# Tuning a minibinder against a Campylobacter fetus DUF2726 protein

The target is a DUF2726 domain-containing protein from Campylobacter fetus.

Target sequence: MQESNLISRNLLNNQELNIYKKLVTCKDITNNFIVLSQVPLKAFIENPNEDDMWKIYSDYYVDFLFILKDFKNNKTTPIAILEFNGSGHYGKDKDKRLNVEKNDRIKLEIMKKINVYSFILNGDEIYDESKQIISDKLHNIILEYAITLNKLKSNLL

Starting binder: HRERREIKRQKDQLAALKAHAKQFKEELEELEEDDDGDDEEAEELREIIKALKAQIKQFAKMIKGASGDNYPVYFEEYFEEADS

Modelled complex:
Amino acid sequence: MQESNLISRNLLNNQELNIYKKLVTCKDITNNFIVLSQVPLKAFIENPNEDDMWKIYSDYYVDFLFILKDFKNNKTTPIAILEFNGSGHYGKDKDKRLNVEKNDRIKLEIMKKINVYSFILNGDEIYDESKQIISDKLHNIILEYAITLNKLKSNLL
Amino acid sequence: HRERREIKRQKDQLAALKAHAKQFKEELEELEEDDDGDDEEAEELREIIKALKAQIKQFAKMIKGASGDNYPVYFEEYFEEADS
């Protein structure tokens, strides 16, 4: 019996997949961290009260999650998320756009409460108007993320 | 029972990581079936798959250490067979 054999194919769109490929091949990240994608909040956050609002929010997901490797204590500690905002993230409908902004805000407030850092990457920073990746810019951004992640690791001591 | 729920969540995350590795392996197989397949893209996929296998092994080791129990063999055999 496989608990996860029903995971959907194509969890990431092409833009997100390009980001994921760079994250998992960056040694300055992978030496100390595991990179997961499309992670529901309930997978790394616990609310013992399990109130009705948590039941709604626990199924929200983050695009990428960075887990600190803590071999000394046999623990995997969530340290940061990365949220990627492509061109269709907010939608064109005003009511739809307001709901998306509200949900994004709730998600970030939850991260703040649990001391998990949030990176935000807007697609126009790394994709040109033809939706082709600007490889040098993404590379530099990933290196900046690596520096921040390793600084966060040091501060946990 | 809180520790049991935490380990279950970690096992689910390990399975998701294995699913990503499987997805990239399938992408590589499709590329290699194409007679005009891009050798540089195939090599990039091999590097990504190698990096994911290393993370899977380390993550599985951490979860096993925290639980004291063995993981289901089918998770580990599923990915190790693809490495051969």

Every structure and every effect on binding here is predicted by computer, not measured.

## The binder's two helices

Problem: For the mutant with K8Y, F24A and Q55F, which way does predicted binding move?

Solution: Sharply downward, and the starting design remains the reference. In that design, binder Phe24 rests against target Leu17, Tyr20 and Lys21, binder Gln55 lies on target Ile34, and binder Lys8 has no lasting partner. The mutant has no reliable docking position. Losing the Phe24 ring is a plausible cause, but the three mutations cannot be separated.

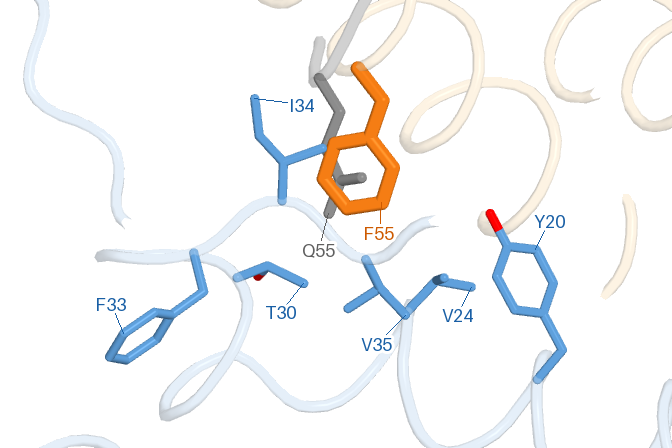
Q55F near target Val24, Phe33, Ile34 and Val35, with the old side chain gray, the new one orange and target residues blue. These views use one predicted model apiece and draw its polar contacts as dashes; the text follows the consensus of the predictions, so the two can differ.

Problem: With D12R, is the binder expected to hold the target more firmly?

Solution: No, about as firmly as before. Binder Asp12, on helix 1, has no regular contact, and arginine only grazes target Ala43, although the binder shifts. The position seems too peripheral for a charge reversal to matter, so the reference stands.

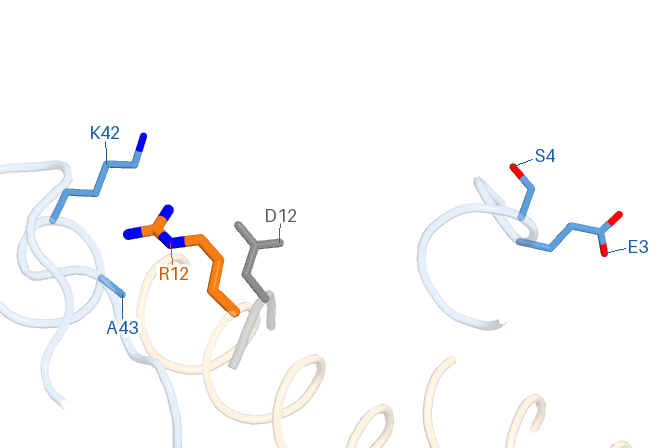
D12R with target Glu3, Ser4, Lys42 and Ala43.

Problem: Good or bad for predicted binding: I48A?

Solution: Good, by a large margin, and this mutant becomes the reference. On helix 2, both isoleucine and alanine lie against target Lys21, but the binder settles differently. Binder Gln10 trades a hydrogen bond to target Thr76 for one to the Asn74 backbone, while binder Gln13 reaches target Ile67 and bonds to Thr76. The smaller side chain may let the helices seat more comfortably.

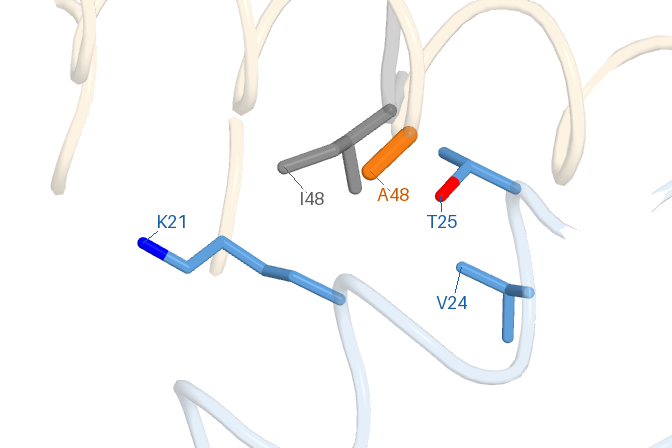
I48A with target Lys21, Val24 and Thr25.

Problem: In which direction does H20F shift modelled binding?

Solution: Neither way, so it is not kept. Binder His20, on helix 1, sits against target Tyr20, Leu36 and Ser37 and hydrogen-bonds to the Ser37 backbone. Phenylalanine gives up that bond but also reaches target Leu11 and Leu12. Extra hydrophobic contact apparently offsets the loss.

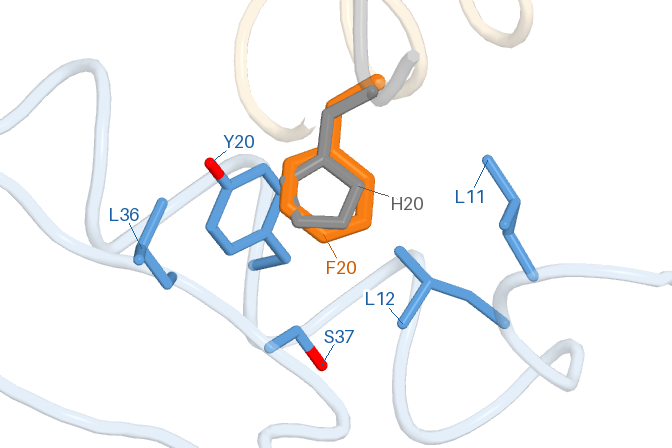
H20F with target Leu11, Leu12, Tyr20, Leu36 and Ser37.

## Along the target's strands

Problem: Would Q58Y give a firmer predicted grip?

Solution: No, a much weaker one, and the reference stays. Binder Gln58, on helix 2, hydrogen-bonds to target Lys69 and leans on Phe71. Tyrosine touches both, adds Ile34 and bonds to the backbone at Asp70 and Lys75. Meanwhile the binder moves, and its Gln10 and Gln13 lose their new hydrogen bonds. The richer local contacts do not explain the drop.

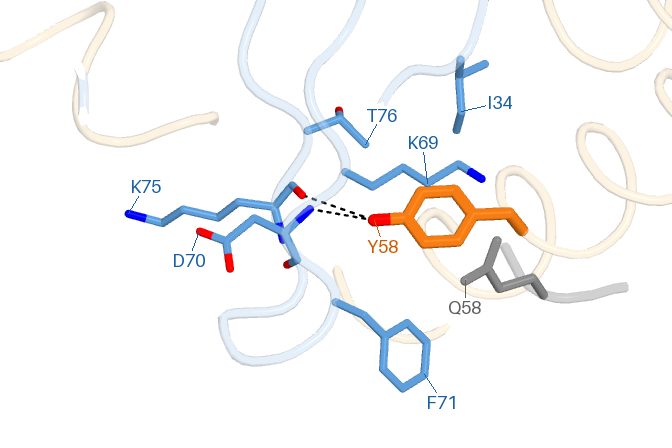
Q58Y with target Ile34, Lys69, Asp70, Phe71, Lys75 and Thr76.

Problem: Is L17F good or bad for computed binding?

Solution: Very bad, so leucine stays. Binder Leu17, on helix 1, nestles against the hydrophobic strand residues Ile34 and Leu36 of the target. Phenylalanine meets the same pair, but the binder is displaced. The rigid ring may be too bulky for this spot.

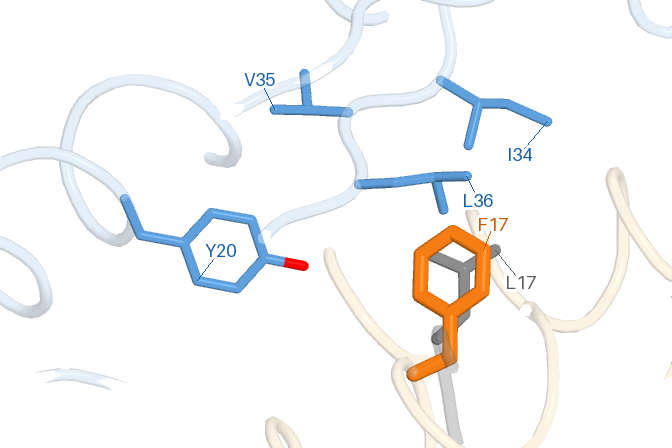
L17F with target Tyr20, Ile34, Val35 and Leu36.

Problem: Which way does predicted binding go with Q13H, F24G and E41K together?

Solution: Steeply downward; the mutant finds no dependable placement and is dropped. In the reference, binder Gln13 touches target Leu36 and Ile67 and bonds to Thr76, while binder Glu41 only brushes target Lys21. Glycine removes the binder's Phe24 ring and tends to destabilize helices. That makes F24G a suspect, though it is not tested alone.

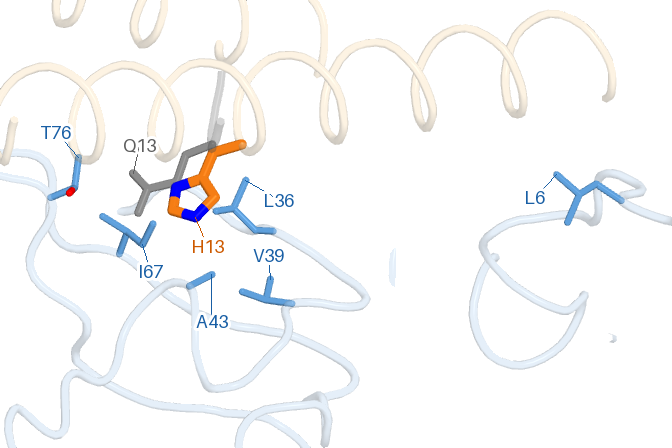
Q13H with target Leu36, Val39, Ala43, Ile67 and Thr76.

Problem: Does Q13E tighten the modelled hold on the target?

Solution: No, the hold is about the same, and the reference is unchanged. Glutamate preserves binder Gln13's contacts with target Leu36 and Ile67 and its hydrogen bond to Thr76. Both side chains have similar shapes and can accept hydrogen bonds, which may be why the charge is tolerated.

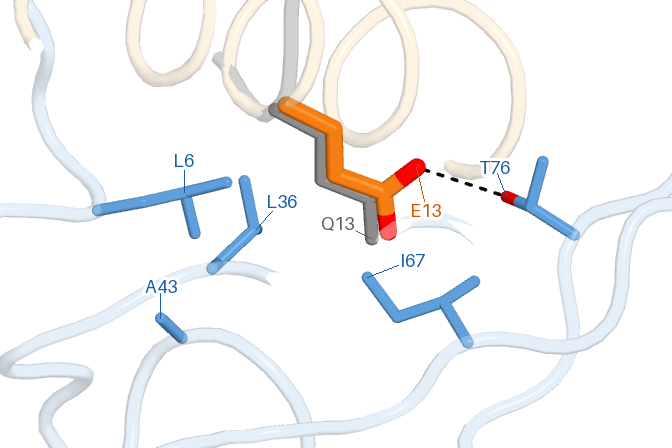
Q13E with target Leu36, Ala43, Ile67 and Thr76.

Problem: Good or bad for expected binding: L17S, E27D and A51V?

Solution: Bad, by a wide margin, and none is kept. The mutant cannot be placed with confidence. Small, polar serine is a poor chemical match for target Ile34 and Leu36, which binder Leu17 covers. However, binder Glu27 lies on target Leu17 and binder Ala51 skims target Val24, so changing them may contribute too.

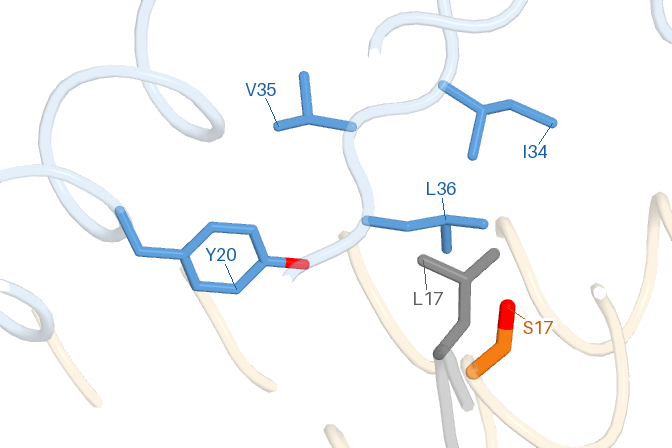
L17S with target Tyr20, Ile34, Val35 and Leu36.

## The core and its edges

Problem: Does Q23K move predicted binding up or down?

Solution: Neither, and the reference stands. Binder Gln23, on helix 1, makes glancing contact with target Leu12 and Leu17, and lysine brushes only the latter. Either long polar side chain seems acceptable at this edge.

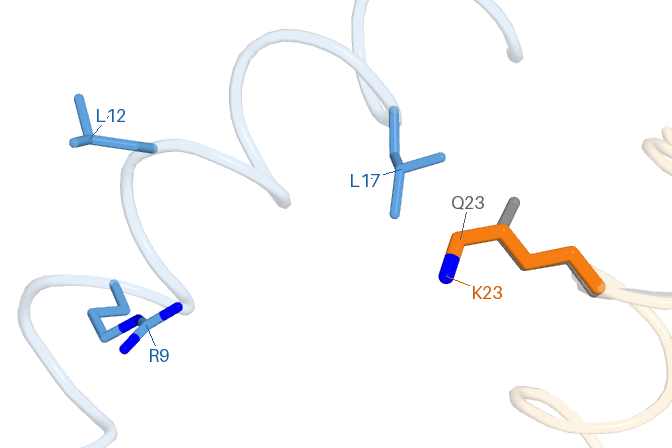
Q23K with target Arg9, Leu12 and Leu17.

Problem: With M62I, would the binder hold on more firmly in the prediction?

Solution: No, less firmly, so methionine stays. Binder Met62, on helix 2, rests on target Phe71 and Asn74. Isoleucine adds Lys69, Lys75 and Thr76, while binder Gln10 and Gln13 lose their hydrogen bonds. Flexible methionine may fit better than a branched side chain, though the contacts do not settle this.

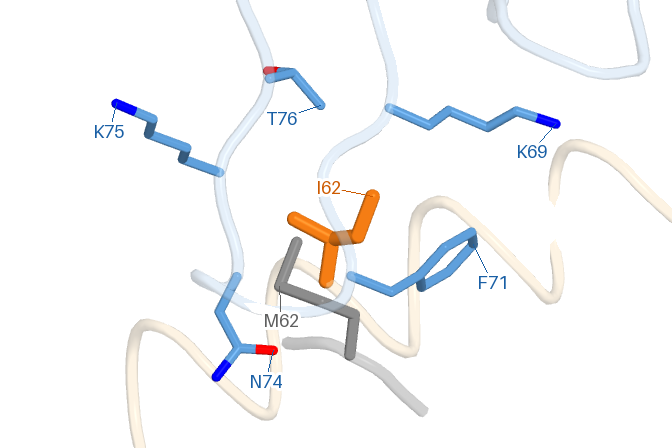
M62I with target Lys69, Phe71, Asn74, Lys75 and Thr76.

Problem: Are L17F, E44D and A66H together good or bad for modelled binding?

Solution: Very bad, and all are discarded. The binder shifts, and its Phe17 keeps target Leu36 but loses Ile34. Shortening binder Glu44 breaks salt bridges to target Lys21 and Lys22, and His66 in the binder's loop scarcely meets target Asn74, where alanine made contact. L17F alone already causes a large predicted loss, so the other two need not be responsible.

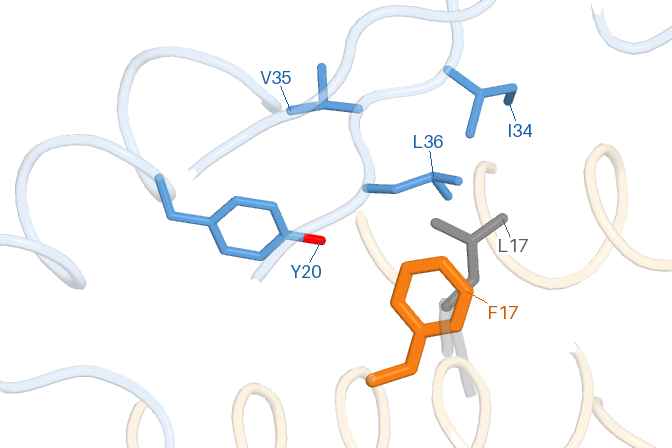
L17F with target Tyr20, Ile34, Val35 and Leu36.

Problem: For L52V, what is the direction of any predicted change in binding?

Solution: Strongly downward, leaving the reference in place. On helix 2, valine touches target Tyr20 and Val24 just as binder Leu52 does. The binder moves, though, and its Gln10 and Gln13 hydrogen bonds go. Unchanged partners at the mutated position offer no clear reason for so large a loss.

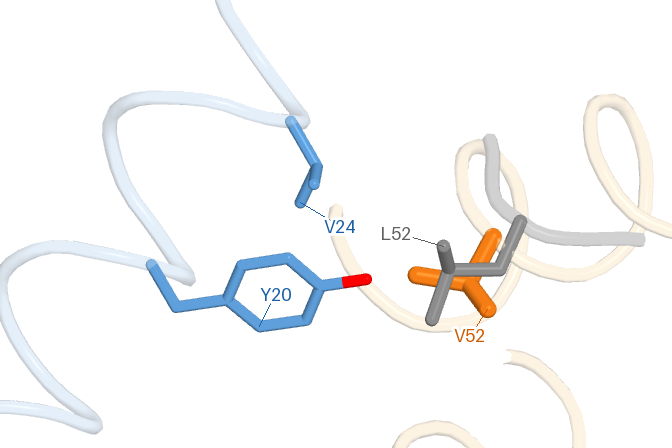
L52V with target Tyr20 and Val24.

Problem: Would R9F, E27Q and L52T together give a firmer computed hold?

Solution: Yes, more firmly, and this mutant becomes the reference. Binder Arg9's salt bridge to target Glu46 gives way to a ring lying on target Lys42 and Ala43. The binder shifts, and its Arg2 now pairs with Glu46. Binder Gln27 only grazes target Asn14 and Leu17, and binder Thr52 keeps target Tyr20 but not Val24.

The new packing may help, but no single mutation can be credited. The Gln10 and Gln13 hydrogen bonds vanish here too, so their loss alone is a poor explanation for earlier declines.

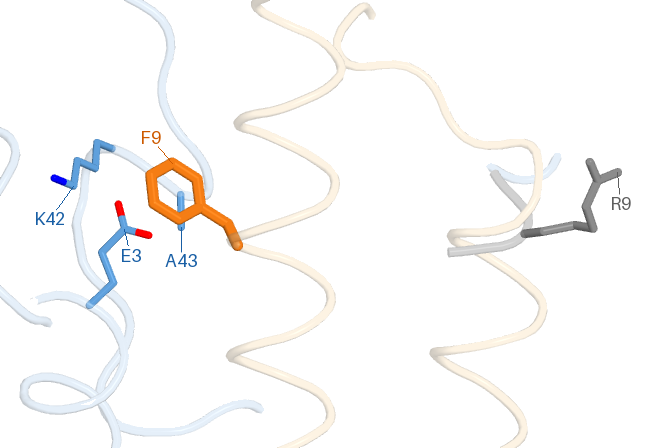
R9F with target Glu3, Lys42 and Ala43, the old binder overlaid on the new pose.

## The binder's loop and the target's Phe71 patch

Problem: Good or bad for predicted binding: E44D, G68H and F75S?

Solution: Neither, so the reference stays. Binder Asp44 again loses the salt bridges to target Lys21 and Lys22. In the binder's loop, His68 brushes target Thr76, where glycine had no partner, and position 75 remains in light contact near target Asn47. Binder Ser67 and Asn70 gain hydrogen bonds to target Asn74 and Thr77, which might compensate.

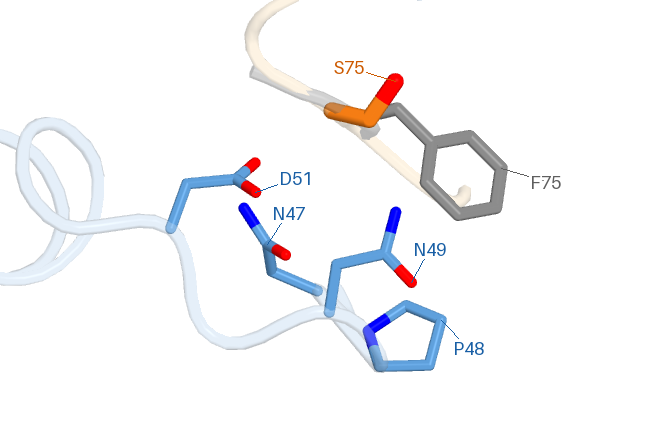
F75S with target Asn47, Pro48, Asn49 and Asp51.

Problem: On the current reference, which way does Q58Y move modelled binding?

Solution: There is no real change, and it is not adopted. Tyrosine lies against target Lys69 and Phe71 without glutamine's hydrogen bond to Lys69, and binder Arg2 loses its salt bridge. The same mutation was predicted to be very costly earlier, so its effect seems to depend on how the rest of the binder sits.

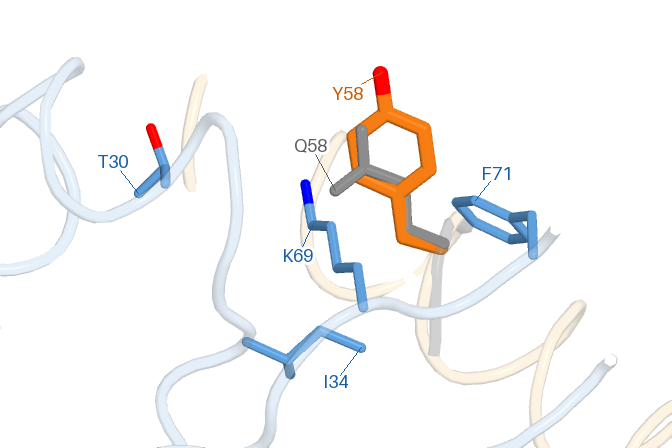
Q58Y with target Thr30, Ile34, Lys69 and Phe71.

Problem: Is K61R expected to strengthen the binder's hold?

Solution: No, it holds about as firmly, and lysine stays. Both side chains reach from helix 2 to target Phe71. Each offers a long stalk with a positive tip, which probably makes them interchangeable here.

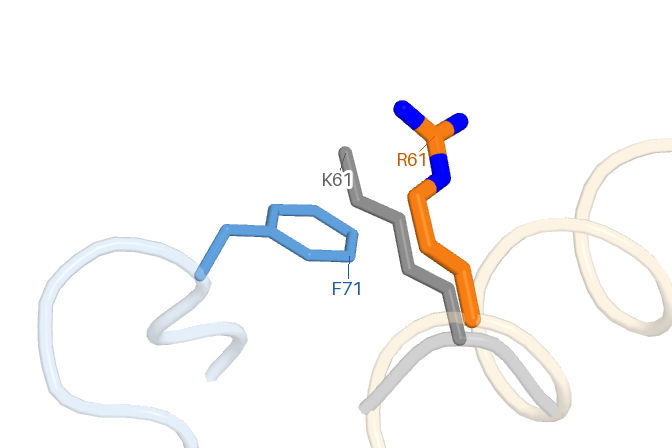
K61R with target Phe71.

## The whole interface

The best design carries R9F, E27Q, I48A and L52T. Its modelled interface is confident, and it is predicted to bind far better than the start.

Final binder: HRERREIKFQKDQLAALKAHAKQFKEQLEELEEDDDGDDEEAEELREAIKATKAQIKQFAKMIKGASGDNYPVYFEEYFEEADS

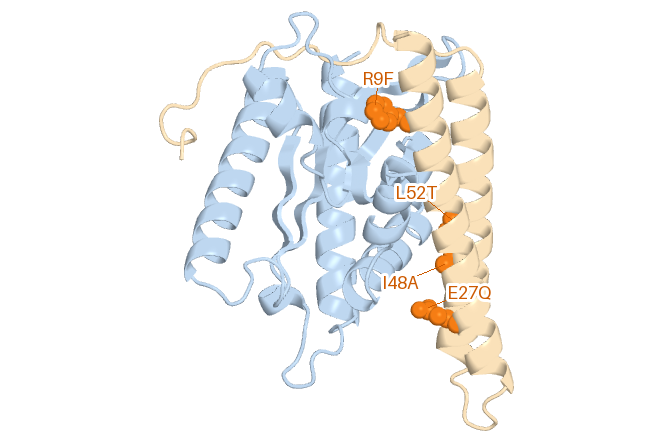
The final complex, with the target pale blue, the binder pale orange and side chains that differ from the start as orange spheres.

The predictions favor a hydrophobic core sized to fit. Binder Leu17 and Phe59 cover the target strand around Ile34 and Leu36, and binder Phe24 covers target Leu17, Tyr20 and Lys21. Small alanine suits binder position 48 beside target Lys21, the only gain traced to a single mutation. Flexible methionine is preferred at binder position 62, against target Phe71.

Around that core, binder position 20 takes histidine or phenylalanine, and binder Gln55 and Gln58 supply hydrogen bonds to the target's strands. Binder Phe9, Gln27 and Thr52 are favored as a set. Binder Glu44 complements target Lys21 and Lys22, though it may be dispensable, and positions 12, 13, 23 and 61 tolerate the single polar swaps tried.

The predictions argue against phenylalanine at binder position 17, isoleucine at 62 and valine at 52, and tyrosine at 58 offers no gain. Shrinking binder Leu17 or Phe24 looks risky, although this is seen only in combined mutants. On this target, touching more residues does not by itself improve predicted binding.